The starting design is a nanobody modelled against a DUF1878 domain-containing protein from Eubacteriales, possibly a single domain of that protein.

Target sequence: MSFKELTKYRMQLLKVLSEKEFSLDFHIFAMEAVQDAQYISEEDAENVAKLIVDCANAGDGEDEIIEKARFKVDYEKYVFGVKKALYGLGVEDGRVENLMSLYKEDLMNAFNHGWSAECVAENMNDDY

Starting nanobody: QVQLQESGGGLVQAGGSLRLSCAASERSFRIYLMGWFRQAPGREREFLAQIIVSSGSTYYAESVKDRTTISRDNAKNTVYLEMNNLNADDTGIYFCAALATDPETGGRWSTYWGQGTQVTVSS

The predicted pose of the binder on its target:
């Protein structure tokens, strides 16, 4: 994936923020949300930026965009936490990716209900 | 279906302790995790503690870990929550939860909740 592909939506976010009348608090929020996701990966940062841009272009209000973006960042952090816990259990890279793919829908369910990433990772490794 | 029944709620004095229990009834379900959550009025449901059925390993929310214990009686399929040094912020509905395989969904995870038990902390 090229540098242009990895920064496409973050550049669009800057443009949208300059063109639309969003509050200062929203500008700060948007930049912090993208930055939080970037600590996980460049792809996660682009996905958060894309979400905000798409919602802004659809005319969504600030509160609605904040809610959706916070949920997305929190879920990205949860998924990263599950991977980290699997590595802590000694699970090899290939198996980690396989387990994450196999349990994708289960992970969203567990996240929505508040189960810890560590417990979920241990269950994934034991179950499969 | 996994049916969960909480007990032990009620009125507690500030600085006191609570001890909740949750009995799970099973049929053909495999329960992997059991845990305790709470919800204050107008707030989101909050994780407190959970236990892995197979290993007995426990996990706690950081905000309560110093005064909270989850335990399980394997013979009775019952989990317990003890919480000490209560204050007004601990008032809420306490829910037992279980993560289990649901045979009707082809082995997908499902979360099952009790009806909740009210805990009220008075000063």
């Amino acid at each position: 994936m090229s540098f242009k592909e990895l920064t496409k939506y973050r550049m669009q976010l800057l443009k949208v923020l300059s063109e639309k009348e969003f509050s200062l608090d929203f500008h700060i929020f948007a930049m912090e949300a993208v930055q939080d996701a970037q600590y996980i990966s460049e792809e996660d940062a682009e996905n958060v930026a894309k979400l905000i841009v798409d919602c802004a272009n659809a005319g969504d209000g600030e509160d609605e965009i904040i809610e959706k973006a916070r949920f997305k960042v929190d879920y990205e952090k949860y998924v990263f936490g599950v991977k980290k816990a699997l590595y802590g259990l000694g699970v090899e890279d290939g198996r980690v990716e396989n387990l994450m793919s196999l349990y994708k829908e289960d992970l969203m369910n567990a996240f929505n209900h508040g189960w810890s990433a560590e417990c979920v990772a241990e269950n994934m490794n034991d179950d499969y | 279906q996994v049916q969960l029944q909480e007990s032990g709620g009620g009125l507690v004095q500030a600085g006191g302790s609570l001890r909740l229990s949750c009995a799970a009834s099973e049929r053909s379900f495999r329960i992997y995790l059991m845990g305790w959550f709470r919800q204050a009025p107008g707030r989101e449901r909050e994780f407190l503690a959970q236990i892995i059925v197979s290993s007995g390993s426990t996990y706690y929310a950081e905000s309560v870990k110093d005064r909270t214990t989850i335990s399980r009686d394997n013979a009775k399929n019952t989990v317990y929550l003890e919480m000490n040094n209560l204050n007004a912020d601990d008032t809420g509905i306490y829910f037992c939860a279980a993560l289990a395989t649901d045979p009707e969904t082809g082995g997908r995870w499902s979360t099952y909740w009790g009806q909740g038990t009210q805990v009220t902390v008075s000063s």

Numbering runs sequentially along each chain, without an antibody scheme. All structures and binding outcomes here are predictions, with no measurement behind them.

The nanobody sits against two helices near the target's C-terminus and the loop joining them. Target W115, in that loop, is surrounded by binder L33, Q50, A97, L99 and T111. CDR2 lies along target C119 and E122. In CDR3, W109 packs against both helices, while R108 forms salt bridges with target E105 and D106. Each step makes substitutions in the best nanobody so far, called the parent.

## Step 1: L99A

L99A comes out behind the parent in the prediction. In CDR3, L99 packs against target W115, and alanine is probably too short to cover that ring. The variant has no reliable docked arrangement, so its contacts cannot be read. Leucine stays.

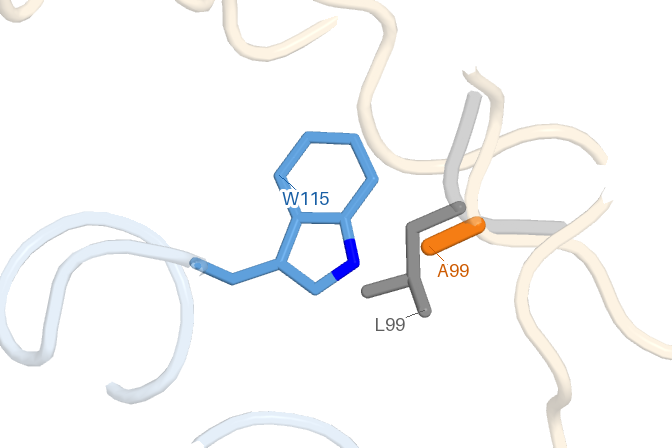
L99A beside target W115, with the old side chain gray, the new one orange and target residues blue. Each close-up shows one of several predicted models, with close polar atoms joined by dashes; only those that persist from model to model count as bonds in the text.

## Step 2: G35L and Y59H

Together, G35L and Y59H bring a large predicted loss and are discarded. G35 in CDR1 only grazes target W115, while Y59 in CDR2 rests on target E118 and C119. Leucine may crowd the tryptophan, but with an uncertain pose and paired changes, neither can be singled out.

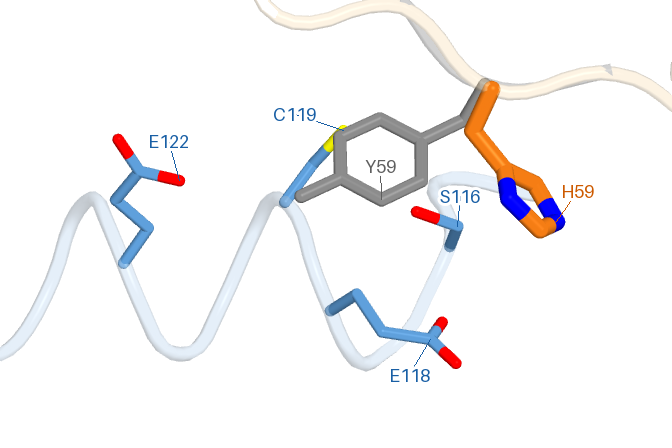
Y59H, overlaid on the parent's pose, near target S116, E118, C119 and E122.

## Step 3: I52V

I52V scores far above the parent and is carried forward. In CDR2, isoleucine packs on target C119 and E122, whereas valine here keeps only E122. Binder S54 gains a hydrogen bond to target D126, and binder Q50 stops packing on target S116. Removing a methyl group may let the loop settle differently, though these contacts hardly explain so large a gain.

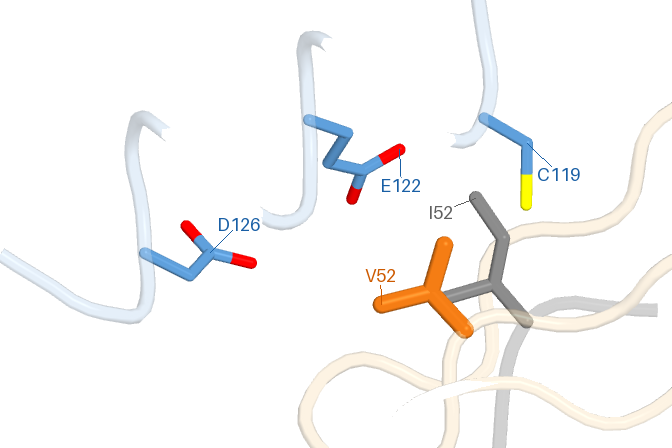
I52V with target C119, E122 and D126.

## Step 4: S57R and R108V

The calculation disfavors S57R with R108V, so the parent stands. In CDR2, R57 replaces serine's hydrogen bond to target E122 with packing and a salt bridge. In CDR3, V108 touches target E105 and D106 but cannot form arginine's salt bridges with them. The new charge pair may not make up for those lost.

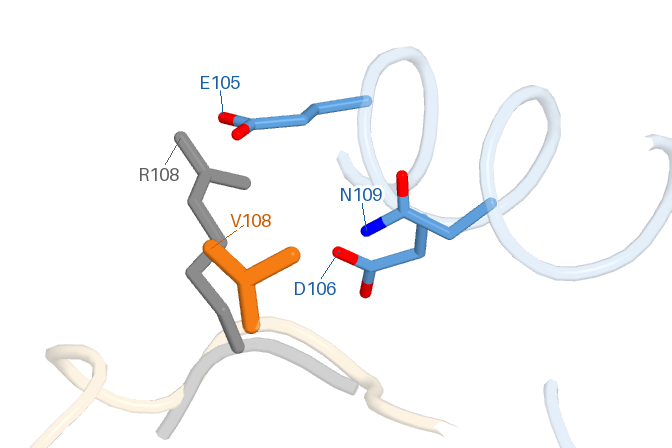
R108V near target E105, D106 and N109.

## Step 5: L99V and R108V

Predicted binding is sharply reduced by L99V with R108V, and neither is kept. The pair shortens the side chain against target W115 and removes the charge facing target E105 and D106. Either could matter, and the variant cannot be placed with confidence.

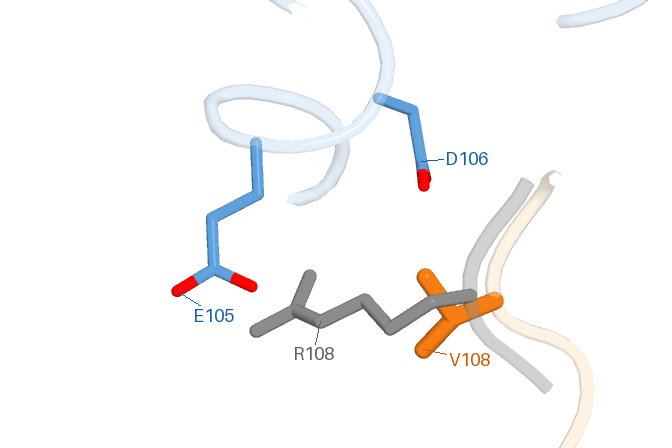
R108V beside target E105 and D106.

## Step 6: R108V

On its own, R108V scores below the parent. Valine still packs on target E105, but the salt bridges disappear. Target H113 also gains a hydrogen bond from binder T111 and loses its packing with binder W113. This acidic patch appears to prefer a positive partner, and R108V alone could account for the loss in step 4. Arginine stays.

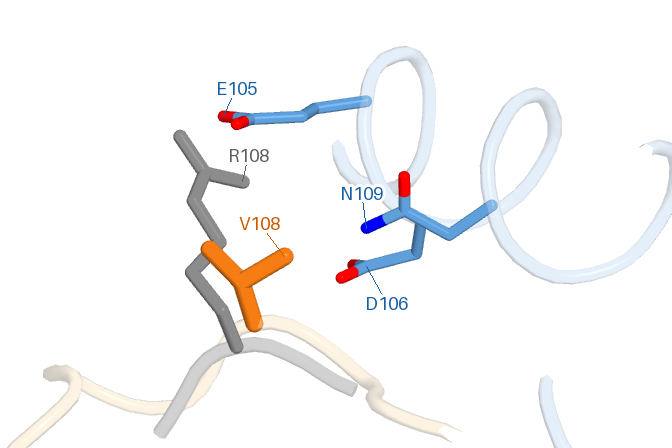
R108V with target E105, D106 and N109.

## Step 7: Y32L and Y59V

Y32L with Y59V comes out ahead in the prediction and becomes the parent. In CDR1, leucine packs on target N123 as tyrosine did. V59 keeps target C119 but gives up tyrosine's packing on E118 and hydrogen bond to E122, while binder Q50 loses contact with C119. Smaller nonpolar side chains may fit more easily, but the contacts do not explain the gain or show which substitution supplies it.

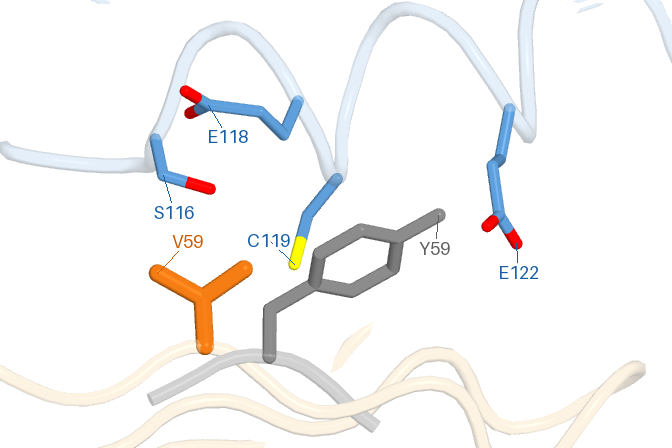
Y59V near target S116, E118, C119 and E122.

## Step 8: G107E

G107E leaves predicted binding essentially unchanged, and the parent is retained. Neither glycine nor glutamate at this CDR3 position makes a lasting contact with the target, which probably explains why the added charge is tolerated.

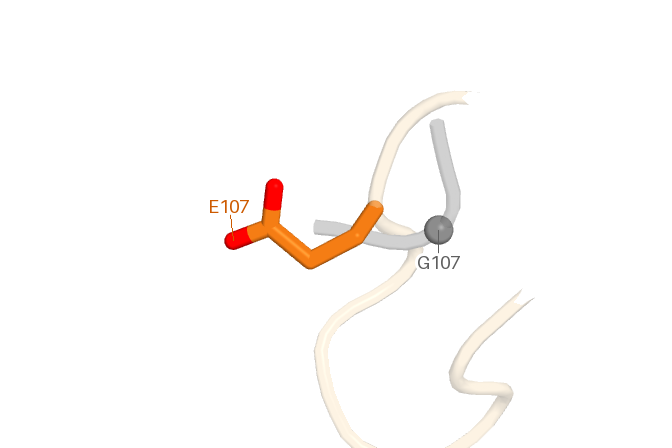
G107E, with no target residue near enough to draw.

## Step 9: R30H and V59S

R30H with V59S gives a predicted loss and is dropped. In CDR1, histidine lacks arginine's packing on target Y128. S59 trades packing on target C119 for a hydrogen bond to target S116. Binder Q50 picks up packing on both but loses its hydrogen bond to the target G114 backbone. Nonpolar cover for the cysteine may be worth more than the new polar contact, although the substitutions are not separated.

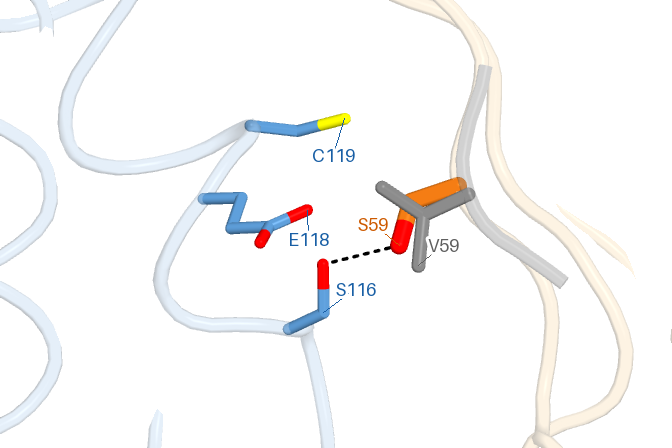
V59S with target S116, E118 and C119.

## Step 10: G35A

G35A falls far behind the parent in the prediction. Alanine packs on target W115, which glycine only brushes, yet target G114 loses both its packing with binder F37 and its backbone hydrogen bond with binder Q50. Even a methyl group seems to keep the target loop from seating, which would also fit step 2. Glycine stays.

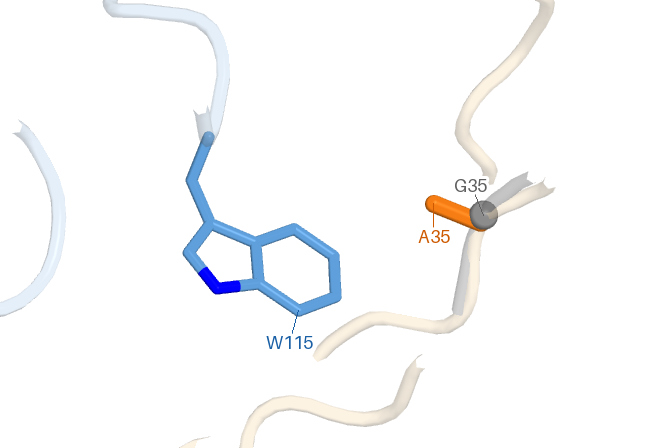
G35A beside target W115.

## Step 11: L99F

The calculation strongly disfavors L99F. Phenylalanine keeps target W115 and reaches target A110, but binder W109 loses A110 and binder L32 loses target N123. The ring probably displaces its neighbors. Since alanine also scores below it, leucine looks well sized for this space and is retained.

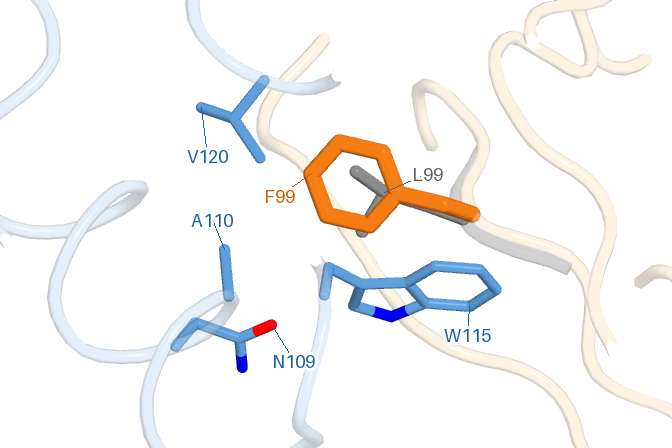
L99F among target N109, A110, W115 and V120.

## Step 12: G35M and S55G

G35M with S55G scores far below the parent and is set aside. Methionine adds bulk next to target W115, and glycine removes the CDR2 hydroxyl that hydrogen-bonds to target E122. No dependable pose emerges. Step 10 suggests that crowding at binder position 35 could suffice, leaving the effect of S55G unknown.

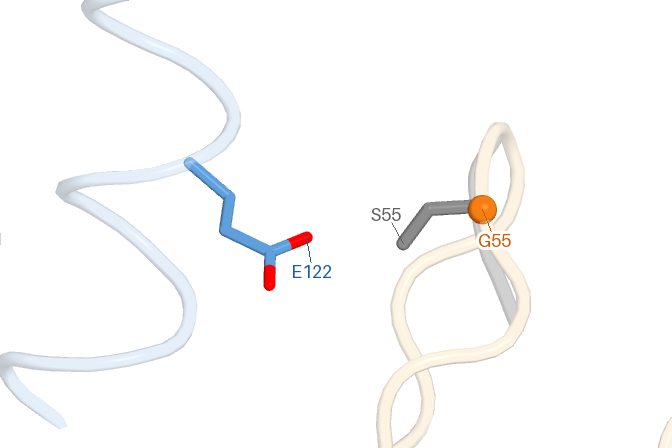
S55G, overlaid on the parent's pose, beside target E122.

## Step 13: T111L

T111L produces a large predicted loss, so threonine stays. In CDR3, T111 packs on target H113 and W115 and hydrogen-bonds to W115. Leucine is bulkier and has no hydroxyl. Either difference could be responsible, and the modelled placement is too uncertain to tell.

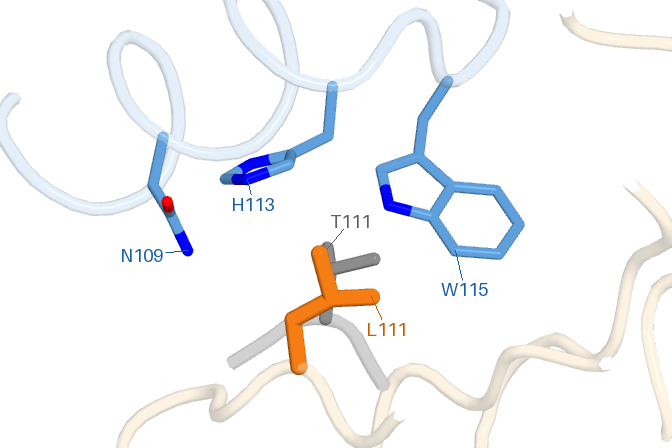
T111L near target N109, H113 and W115.

## Step 14: L32F and L33F

With L32F and L33F, predicted binding is greatly reduced, and the parent stands. In CDR1, L32 rests on target N123, and L33 on target W115 and C119. The variant has no trustworthy pose. Because the starting design accommodates tyrosine at position 32, crowding at 33 is the likelier cause, though it is not tested alone.

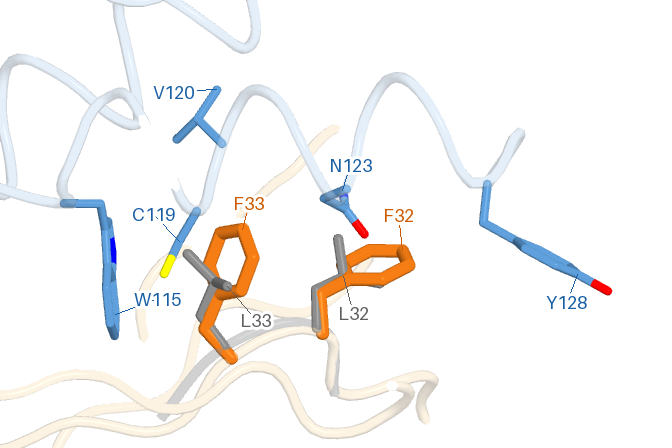
L32F and L33F near target W115, C119, V120, N123 and Y128.

## Step 15: S55E

S55E is disfavored by the calculation and is not kept. Serine hydrogen-bonds to target E122, whereas glutamate puts a negative charge close to both E122 and target D126. Repulsion is the likely cost, in contrast to step 8, where glutamate stays clear of the target.

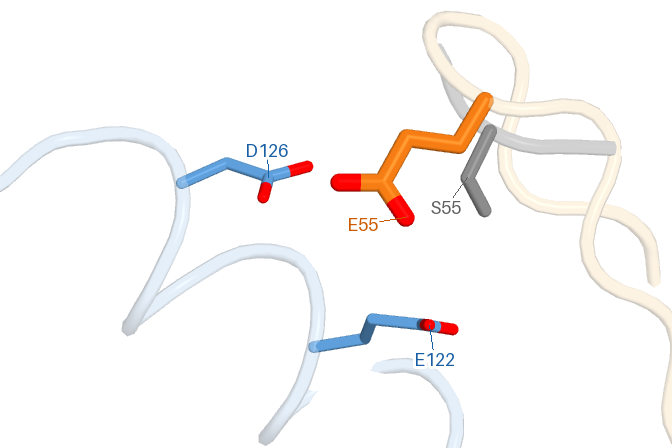
S55E beside target E122 and D126.

## Step 16: R30S and L32A

R30S with L32A scores about level with the parent, which is retained. Serine gives up arginine's packing on target Y128, and alanine makes only glancing contact with target N123. These CDR1 contacts therefore seem dispensable, which points tentatively to V59S as the cause of the loss in step 9.

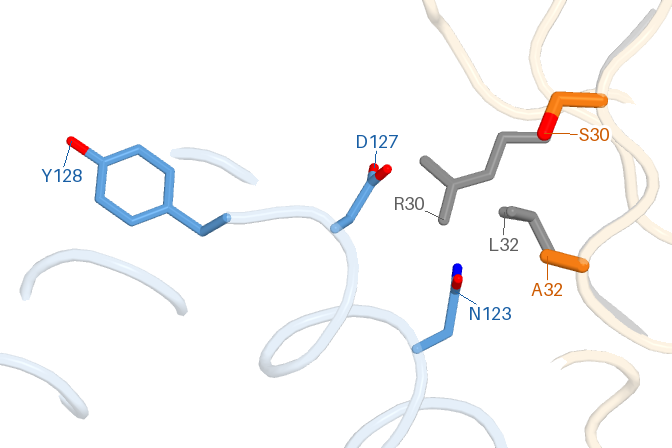
R30S and L32A near target N123, D127 and Y128.

## Step 17: Q50Y

Q50Y comes out far behind in the prediction, and glutamine stays. In CDR2, Q50 packs on target W115 and hydrogen-bonds to the target's G114 and S116 backbone and S116 side chain. Tyrosine loses all of this and packs on target C119, which binder V52 touches in the parent but now loses. A rigid ring apparently cannot replace an amide that both donates and accepts hydrogen bonds.

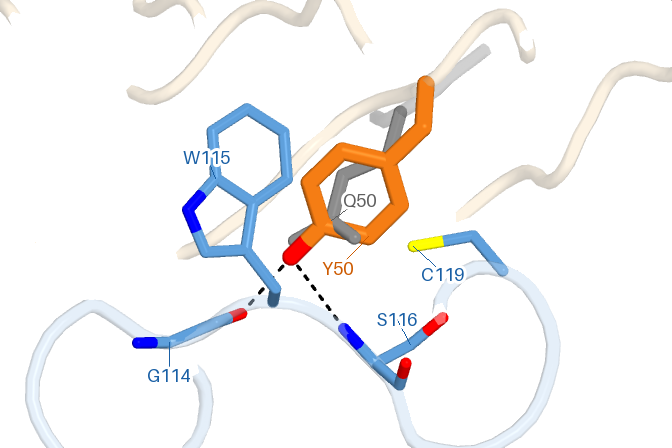
Q50Y with target G114, W115, S116 and C119.

## Step 18: L33M and G35N

L33M with G35N brings a steep predicted loss and is discarded. M33 keeps target W115 and C119 and adds V120, while N35 presses on W115. Binder L32 loses target N123, and binder F37 and Q50 lose target G114. That last change echoes G35A, implicating position 35 without clearing L33M.

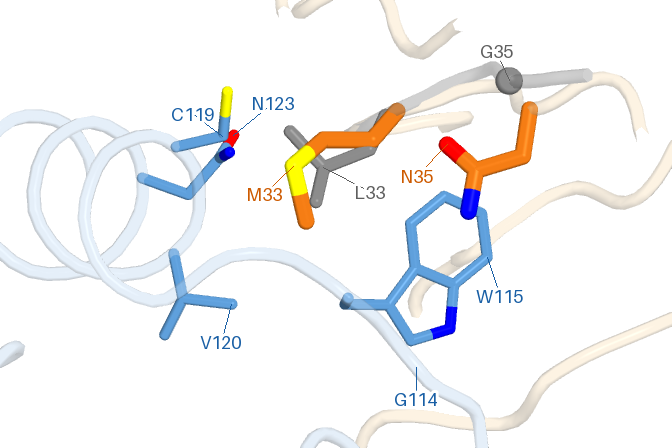
L33M and G35N among target G114, W115, C119, V120 and N123.

## The resulting design

The best design is the parent from step 7, carrying Y32L, I52V and Y59V. It scores far above the start, and its predicted interface is moderately confident.

Final nanobody: QVQLQESGGGLVQAGGSLRLSCAASERSFRILLMGWFRQAPGREREFLAQIVVSSGSTVYAESVKDRTTISRDNAKNTVYLEMNNLNADDTGIYFCAALATDPETGGRWSTYWGQGTQVTVSS

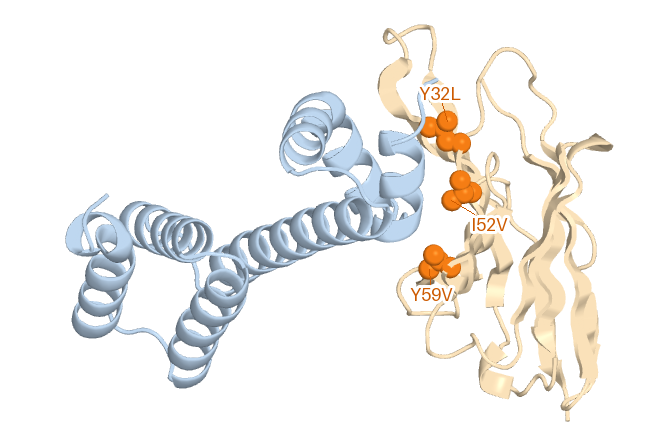
The whole final complex, with the target pale blue, the binder pale orange and side chains that differ from the start as orange spheres.

The predictions favor a close fit around target W115: leucine at binder position 99, the small polar T111, the amide of Q50 bonding to the target loop, and glycine at 35 leaving room. Binder L33 lines this pocket too, and W109 spans the helices, though the former is never varied alone and the latter not at all. Near target C119, compact nonpolar side chains are favored, with clearer evidence for V52 than V59.

At the acidic edges, the predictions favor binder R108 against target E105 and D106, and serine over glutamate at 55, near target E122 and D126. Binder positions 30, 32 and 107 appear more forgiving. The changes they argue against are added bulk around target W115, a shorter side chain at binder position 99, and negative charge facing the target's carboxylates.